The target is a DinB-like domain-containing protein from Sphaerobacter: MHADNGLIERIETYWRELLKALEGIPEEHWLVPGAVGDWSVKDLLVHIAYWDADADARVRRIMAGKSPELPEDSSWEVHSVEAVAQRADWSLERAWSNLHETHAAMLATLQAAREAGTVIPPGVIDNCTYNHYAEHIADLHAYRERLGR

The starting antibody Fv, numbered sequentially along its heavy (H:) and light (L:) chains, is: VH: QVQLQQSGPGLVKPSQTLSLTCGISGDSITNEHSMWNWLRQSPSRGLEWLGRTYLNTRWKNDYAVSMKSRITINPDTSRNQFSLQLNSVTPEDTAVYYCARMPNRLYIRFDRALDVWGRGTLVTVSS VL: QSVLTQPPSASGTPGQRVTISCSGSSSNIGLFPVNWYQQVPGKPPKLLIYYNNKRASGVSDRFSGSKSGTSASLAISGLQSEDEADYYCEALDSKTKAYVFGGGTKLTVL

Structure prediction before any mutation:
């Protein structure tokens, strides 16, 4: 069964739009708090990468014949804030590299799952990936408007 | 306009299960942009958040760590309601119980606050 | 003992500005947004301020909120008799994974 034929393409489409939204923010603002709530753009990069890694882990569990559920699913708010806080001393360069490396690793796992015919049920990674990107695309557009553009 | 209507018995004996229901009008329990919460308020302990249920593609629950062993919150989609069950109650569980709505965002966002409340139900735990 | 600390009472005269403090820790107010609720006797709490300083729909601009470090403050300007109520702060706490509240501040309008 090839249930995921559209999933990778949808993720990549929203990812490209996310990158465009990021590039719409002048780089001198990427370390300034307040882009999304209290977070800077750098913090946002760390946050997005964290959930791409979560998606990767869930797909790997399915491929190993395990449940995609993780023990801390009910703690999204806490995990997001703690992940950003723990990485607060990262440079922008490190946050940017980690974002792209984590996304690439997740895509490689998805491609391996597609080749193996692995079924990824709806709702397993949708909210960690393209729905998540869509929400932050909107956040970045709002931020750019606040910056006077 | 979202409104919440609570129902359930106001007197429960110690060691029994407290059971309350909250009906929803003006919103749907399956609305993925809403989370459905239970809280309580007593003179000795003040306001306490107990837990919530919500739909994020599948049904999820979050419970206060202190309550996790005794609490169950379930949706009832056919009646557009959600319930609270609290097991093994003691007189310390005497309180006004509230149901409340919180906006649901998948990620840390700005609007996580209890913006609609039920009227409250006094539950007395006494023999 | 409430996790967030508020003064048990506050008072002012009509037209004055009153502030209500809320003190927390690095596991709650230090990490998460603060919300404020008003509770008139006999009624459920009503949301006033969310995400530190944003007013809920229909709330007068006389109410404002702020946050600094592990503390937050609610300010009420142009005090009116109908502002007499209990006020509660609230934030998520990473240790208990629960929303935690202050003990409440009873505001009296003299």
């Amino acid at each position: 069964m090839h249930a995921d034929n559209g999933l990778i393409e949808r993720i990549e489409t929203y990812w490209r739009e996310l990158l465009k939204a990021l590039e719409g923010i002048p780089e001198e603002h990427w370390l300034v708090p307040g882009a999304v709530g209290d977070w800077s753009v750098k913090d946002l990069l760390v946050h997005i990468a964290y959930w791409d890694a979560d998606a990767d882990a869930r797909v790997r569990r399915i491929m190993a014949g395990k449940s995609p559920e993780l023990p801390e699913d009910s703690s999204w708010e806490v995990h997001s804030v703690e992940a950003v806080a723990q990485r607060a001393d990262w440079s922008l360069e490190r946050a940017w590299s980690n974002l792209h490396e984590t996304h690439a690793a997740m895509l490689a796992t998805l491609q391996a799952a597609r080749e193996a015919g692995t079924v990824i049920p709806p709702g397993v990674i949708d909210n960690c990936t393209y729905n998540h990107y869509a929400e932050h695309i909107a956040d970045l557009h709002a931020y750019r408007e606040r910056l006077g553009r | 306009q979202v409104q919440l209507q609570q129902s359930g018995p106001g007197l429960v004996k110690p060691s029994q299960t407290l059971s309350l229901t909250c009906g929803i009008s003006g919103d749907s329990i399956t609305n993925e942009h809403s989370m459905w919460n239970w809280l309580r308020q007593s003179p000795s302990r003040g306001l306490e958040w107990l837990g919530r249920t919500y739909l994020n593609t599948r049904w999820k629950n979050d419970y206060a760590v202190s309550m996790k062993s005794r609490i169950t919150i379930n949706p009832d989609t056919s009646r557009n309601q959600f319930s609270l069950q609290l097991n093994s109650v003691t007189p310390e569980d005497t309180a006004v119980y509230y149901c409340a709505r919180m906006p649901n965002r998948l990620y840390i966002r700005f609007d996580r606050a209890l913006d609609v409340w039920g009227r409250g139900t006094l539950v007395t735990v006494s023999s | 003992q409430s996790v967030l600390t508020q003064p048990p009472s506050a008072s002012g005269t009509p037209g004055q500005r009153v502030t209500i403090s809320c003190s927390g820790s690095s596991s709650n107010i230090g990490l998460f947004p603060v919300n404020w609720y008003q509770q008139v006797p006999g009624k459920p709490p009503k949301l006033l301020i969310y995400y530190n300083n944003k007013r809920a729909s229909g709330v007068s601009d006389r109410f404002s909120g702020s946050k600094s470090g592990t503390s937050a403050s609610l300010a009420i300007s142009g005090l009116q008799s109908e502002d007499e109520a209990d006020y509660y702060c609230e934030a998520l706490d990473s240790k208990t994974k629960a929303y935690v509240f202050g003990g409440g501040t009873k505001l009296t309008v003299l």

Every structure and binding effect described here is computed, not measured.

The first mutant is H:p.Ile108Thr/L:p.Leu31Lys. In the starting design, which serves as the parent, H:Ile108 rests against target Trp39 and L:Leu31 against target Val81. The calculation is indifferent to the pair, and the parent stays. The threonine meets target Val36 and His136, while the lysine forms a salt bridge with target Glu82, so new interactions may offset the lost packing.

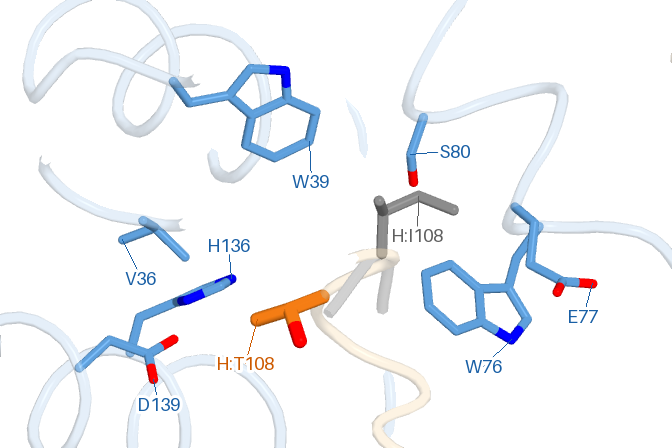
H:p.Ile108Thr is shown near target Val36, Trp39 and His136, with the old side chain gray, the new one orange and target residues blue. Only one of the repeated predictions is pictured each time, with dashes for its possible hydrogen bonds; the description keeps to bonds found in a majority of the models.

In H:p.Leu106Asp/L:p.Tyr99Asn, the original leucine lies against target Asn127 and Asn131, and the tyrosine hydrogen-bonds to target Glu77. This mutant is disfavored by the calculation. It cannot be placed reliably on the target, so contacts offer no explanation, although an added carboxylate may suit this acidic surface poorly.

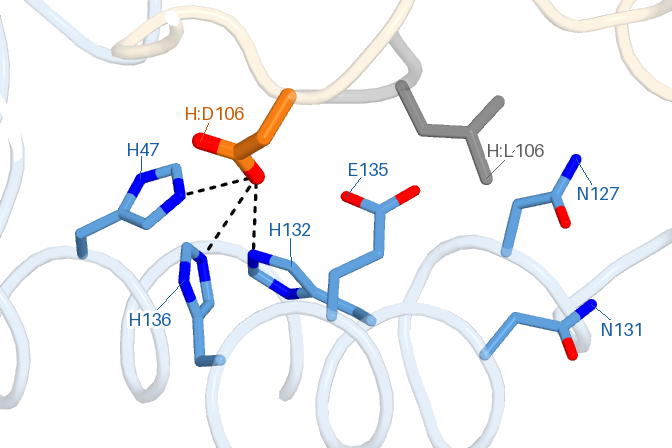
H:p.Leu106Asp is shown with target Asn127, Asn131 and Glu135.

L:p.Lys97Gly/L:p.Tyr99Arg replaces two CDR-L3 residues, a lysine that grazes target Glu72 and Ser75 and the tyrosine bonded to target Glu77. The calculation strongly disfavors it, again without a dependable bound structure. Both mutants lacking L:Tyr99 fare badly, suggesting that its ring and hydroxyl matter, though neither isolates that position.

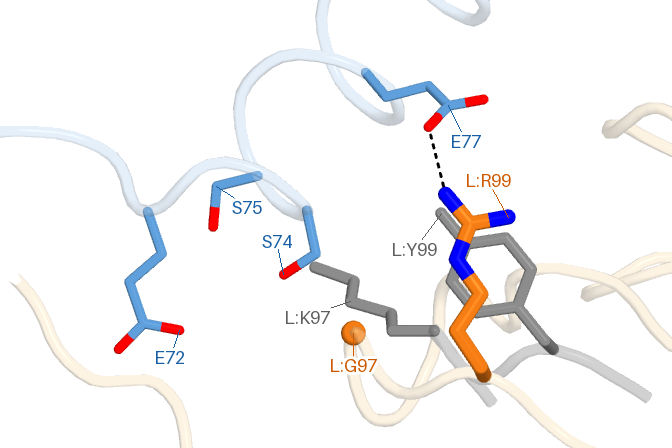
L:p.Lys97Gly/L:p.Tyr99Arg is shown with target Glu72, Ser75 and Glu77.

H:p.Thr57Trp/H:p.Arg112Val alters a CDR-H2 threonine touching target Gly123 and a CDR-H3 arginine salt-bridged to target Glu77. Favored by the calculation, this mutant becomes the parent. The tryptophan spreads across target Pro68, Gly123 and Val124, and the valine meets target Trp76. Polar links also appear from H:Asn56, H:Lys60 and H:Asp62 to target Asn127, Asp73 and Ser74, respectively. Broader nonpolar contact plausibly outweighs the lost salt bridge, but neither substitution can be credited alone.

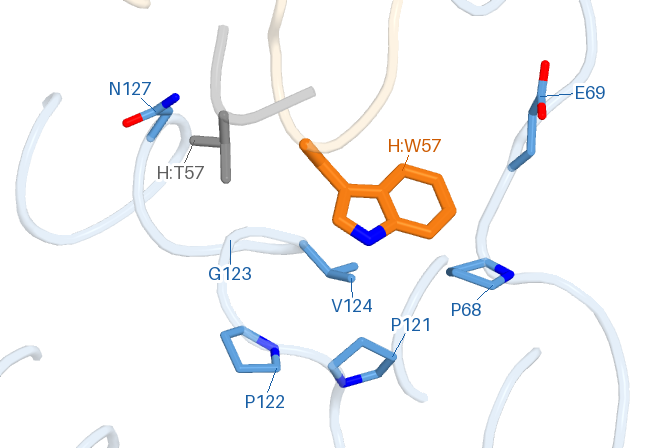
H:p.Thr57Trp is shown with target Pro68, Gly123 and Val124.

Next comes H:p.Tyr107Leu/L:p.Leu31His. H:Tyr107 sits among target Trp51, Trp76, Asn127 and Cys128, with backbone hydrogen bonds to His47 and Ser80, while L:Leu31 touches target Val81. The prediction is essentially unchanged, and the parent is retained. The new leucine contacts target Trp51, Cys128 and His132 and keeps the Ser80 bond, whereas the histidine only brushes Val81 and Ala85. An aliphatic side chain can apparently stand in for this ring.

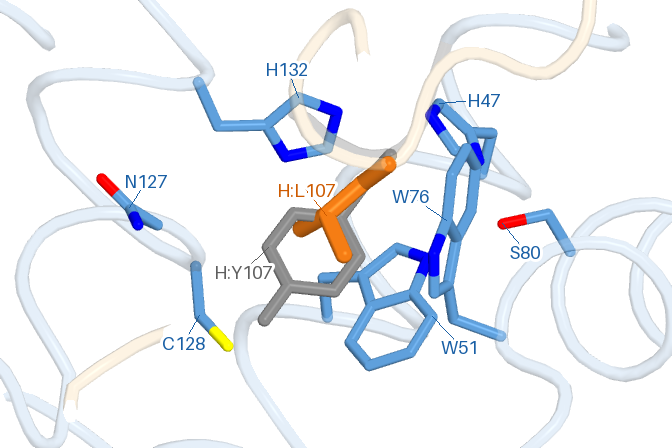
H:p.Tyr107Leu is shown with target Trp51, Ser80, Cys128 and His132.

L:p.Lys97Leu removes a lysine that, in the current parent, forms a salt bridge with target Glu72. Neither favored nor disfavored by the calculation, it is not carried forward. The leucine makes only glancing contact with target Ser75 and Val78. The bridge probably contributes little, as is common for ion pairs exposed to water.

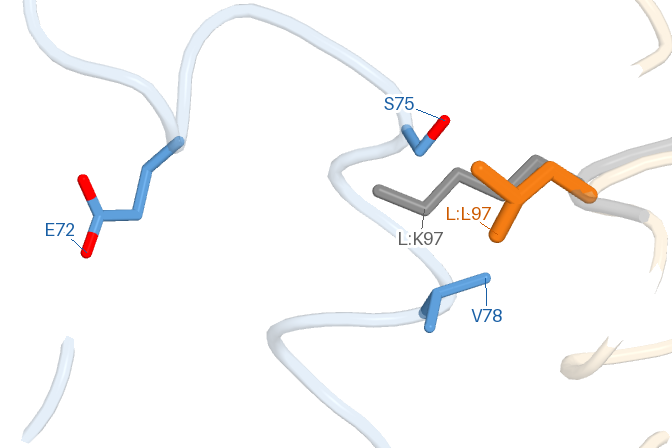
L:p.Lys97Leu is shown with target Glu72, Ser75 and Val78.

H:p.Trp57Tyr exchanges the indole covering target Pro68, Gly123 and Val124 for a phenol. The calculation rates the two about equally, so tryptophan stays. Tyrosine keeps target Gly123 and Val124 and reaches Pro121 in place of Pro68. Either flat ring seems able to cover this patch of proline, glycine and valine.

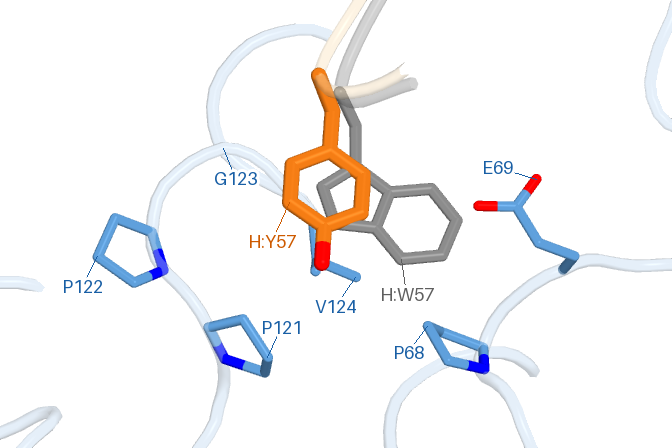
H:p.Trp57Tyr is shown with target Pro68, Pro121, Gly123 and Val124.

In H:p.Met35Leu/H:p.Arg58Gly, the outgoing CDR-H1 methionine lightly touches target Trp76 and Glu77, and the CDR-H2 arginine pairs with target Glu69. The calculation disfavors the combination. Neither new residue holds a lasting contact with the target. Loss of the salt bridge is a likely cause, perhaps compounded by glycine loosening the loop, although the methionine's share cannot be separated.

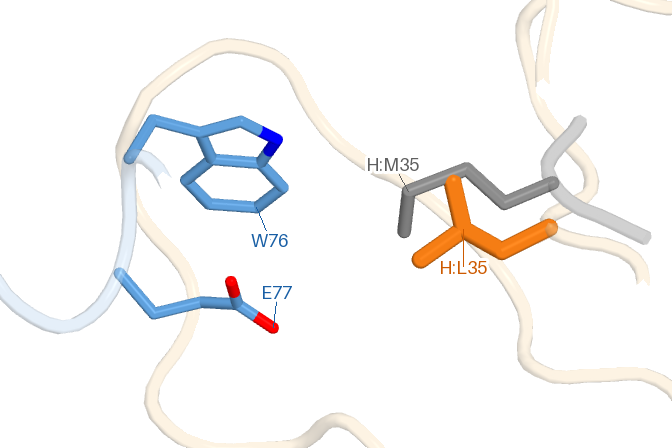
H:p.Met35Leu is shown with target Trp76 and Glu77.

L:p.Leu31Ser puts a small polar residue where CDR-L1 leans on target Val81. The computed outcome is neutral, leaving the parent in place. Serine scarcely reaches the valine, which suggests that the leucine's hydrophobic contact is dispensable.

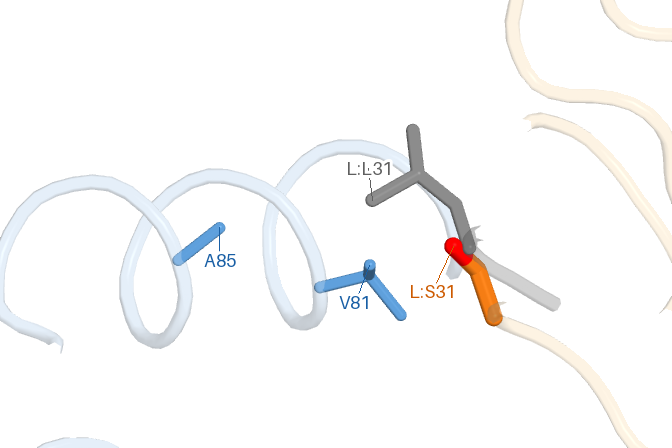
L:p.Leu31Ser is shown with target Val81 and Ala85.

H:p.Trp57Leu/L:p.Leu31Ile changes both the tryptophan over target Pro68, Gly123 and Val124 and the leucine beside target Val81. This pair is heavily disfavored by the calculation. Isoleucine preserves the Val81 contact, but H:Leu57 covers only target Gly123 and Val124, and the bridge from L:Lys97 to target Glu72 disappears. Since L:Leu31 tolerates other replacements, the missing aromatic ring is the likelier cause: tryptophan and tyrosine each reach a target proline, and leucine does not.

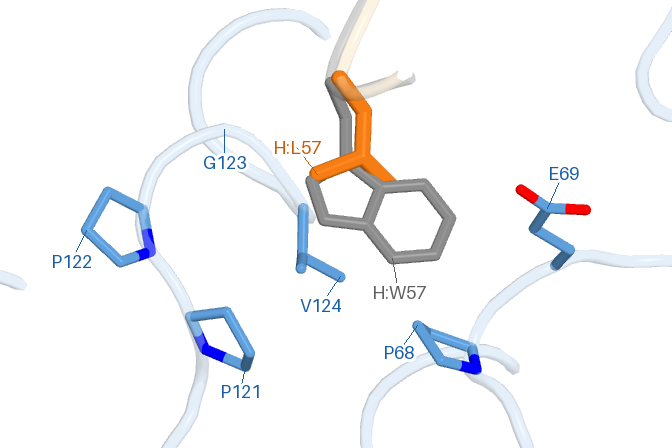
H:p.Trp57Leu is shown with target Pro68, Pro121, Gly123 and Val124.

H:p.Asn104Thr concerns a CDR-H3 asparagine in marginal contact with target Trp76. The calculation favors the substitution, and it joins the parent. Threonine touches Trp76 just as lightly, so the contacts do not explain the gain. Its branched side chain might help set the shape of the loop.

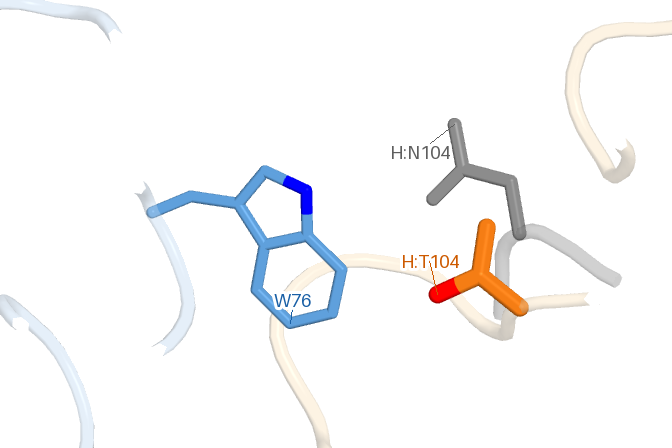
H:p.Asn104Thr is shown with target Trp76.

Further along that loop, H:p.Phe110Val shrinks a side chain lying against target Val36. The mutant is favored by the calculation and takes over as the parent. Valine keeps the contact, while neighboring H:Arg109 gains a salt bridge to target Glu77. Two close approaches of like charges also vanish, H:Lys60 with target Arg58 and H:Asp62 with target Glu77, although H:Tyr107 loses its bond to target His47. The benefit may be indirect, with the smaller residue letting the antibody settle differently.

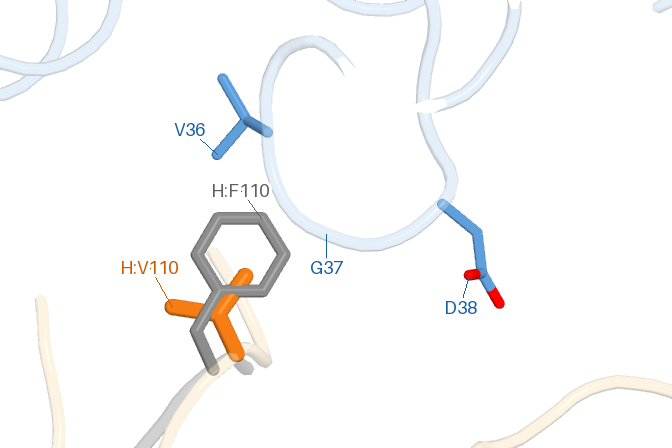
H:p.Phe110Val is shown with target Val36, Gly37 and Asp38.

H:p.Leu106Lys places a charge where leucine fits against target Asn127, Asn131, His132 and Glu135 and makes a backbone hydrogen bond to that glutamate. The calculation disfavors the change. Lysine merely skims target Trp76, Asn127, His132 and Glu135 and forms no salt bridge. Together with the earlier aspartate mutant, this suggests that the site prefers snug nonpolar packing to a charge of either sign.

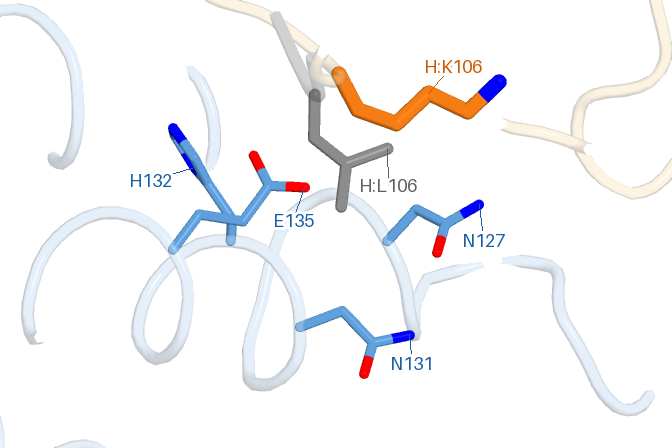
H:p.Leu106Lys is shown with target Asn127, Asn131, His132 and Glu135.

H:p.Arg105Tyr/L:p.Ser94Asn replaces an arginine salt-bridged to target Glu135 and Asp139 and a serine just within reach of target Val78 and Glu82. It is disfavored by a wide margin. Tyrosine still lies against Glu135 but cannot form either bridge, and asparagine gains a hydrogen bond to Glu82. H:Leu106 and H:Tyr107 also lose their backbone bonds to the target. The arginine probably anchors this stretch of CDR-H3, though the paired change leaves that unproven.

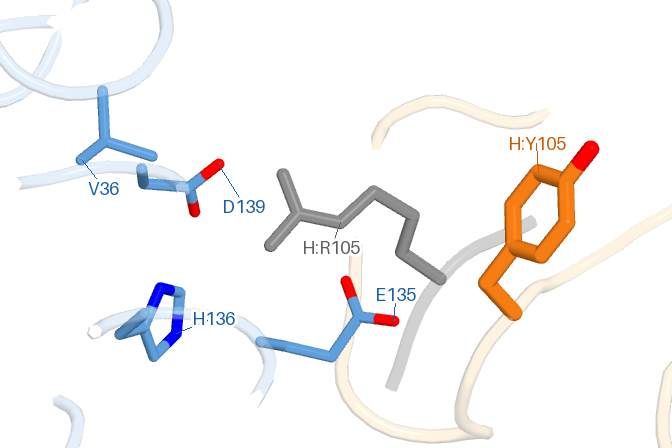
H:p.Arg105Tyr is shown with target Glu135, His136 and Asp139.

The best design of the series, strongly favored by the calculation over the start, carries H:p.Thr57Trp/H:p.Asn104Thr/H:p.Phe110Val/H:p.Arg112Val. Its sequence is: VH: QVQLQQSGPGLVKPSQTLSLTCGISGDSITNEHSMWNWLRQSPSRGLEWLGRTYLNWRWKNDYAVSMKSRITINPDTSRNQFSLQLNSVTPEDTAVYYCARMPTRLYIRVDVALDVWGRGTLVTVSS VL: QSVLTQPPSASGTPGQRVTISCSGSSSNIGLFPVNWYQQVPGKPPKLLIYYNNKRASGVSDRFSGSKSGTSASLAISGLQSEDEADYYCEALDSKTKAYVFGGGTKLTVL

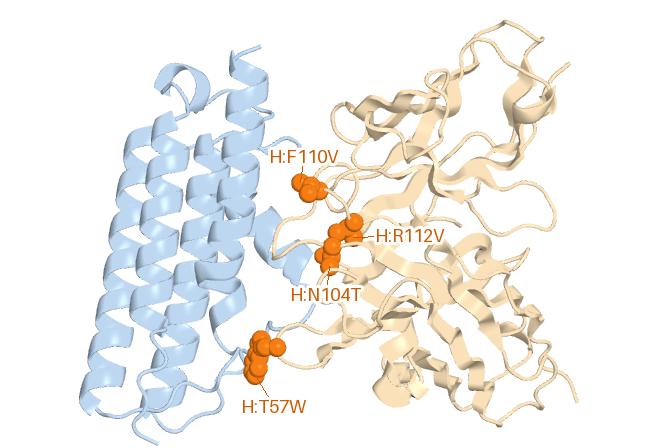
The whole complex is shown with the target pale blue, the binder pale orange and the side chains that differ from the start as orange spheres.

Against this target, the predictions favor a binder that combines nonpolar packing with well-placed partners for acidic residues. CDR-H3 carries much of the modelled interface. H:Arg105 pairs with target Glu135 and Asp139, H:Leu106 lies along the helical surface from Asn127 to Glu135, and H:Tyr107, where leucine also appears acceptable, meets Trp51 and Cys128. The same loop does better with the compact H:Thr104 and H:Val110. H:Val112, against target Trp76, is favored jointly with H:Trp57.

In CDR-H2, the predictions favor an aromatic ring at H:57, over target Gly123 and Val124, and retention of H:Arg58 opposite target Glu69. Target Glu77 is met by H:Arg52, H:Arg109 and L:Tyr99, whereas L:Leu31 and L:Lys97 allow some variation. The changes to avoid, several of them inferred from paired substitutions, are a charge at H:106, a nonaromatic residue at H:57, and the loss of H:Arg58, H:Arg105 or L:Tyr99.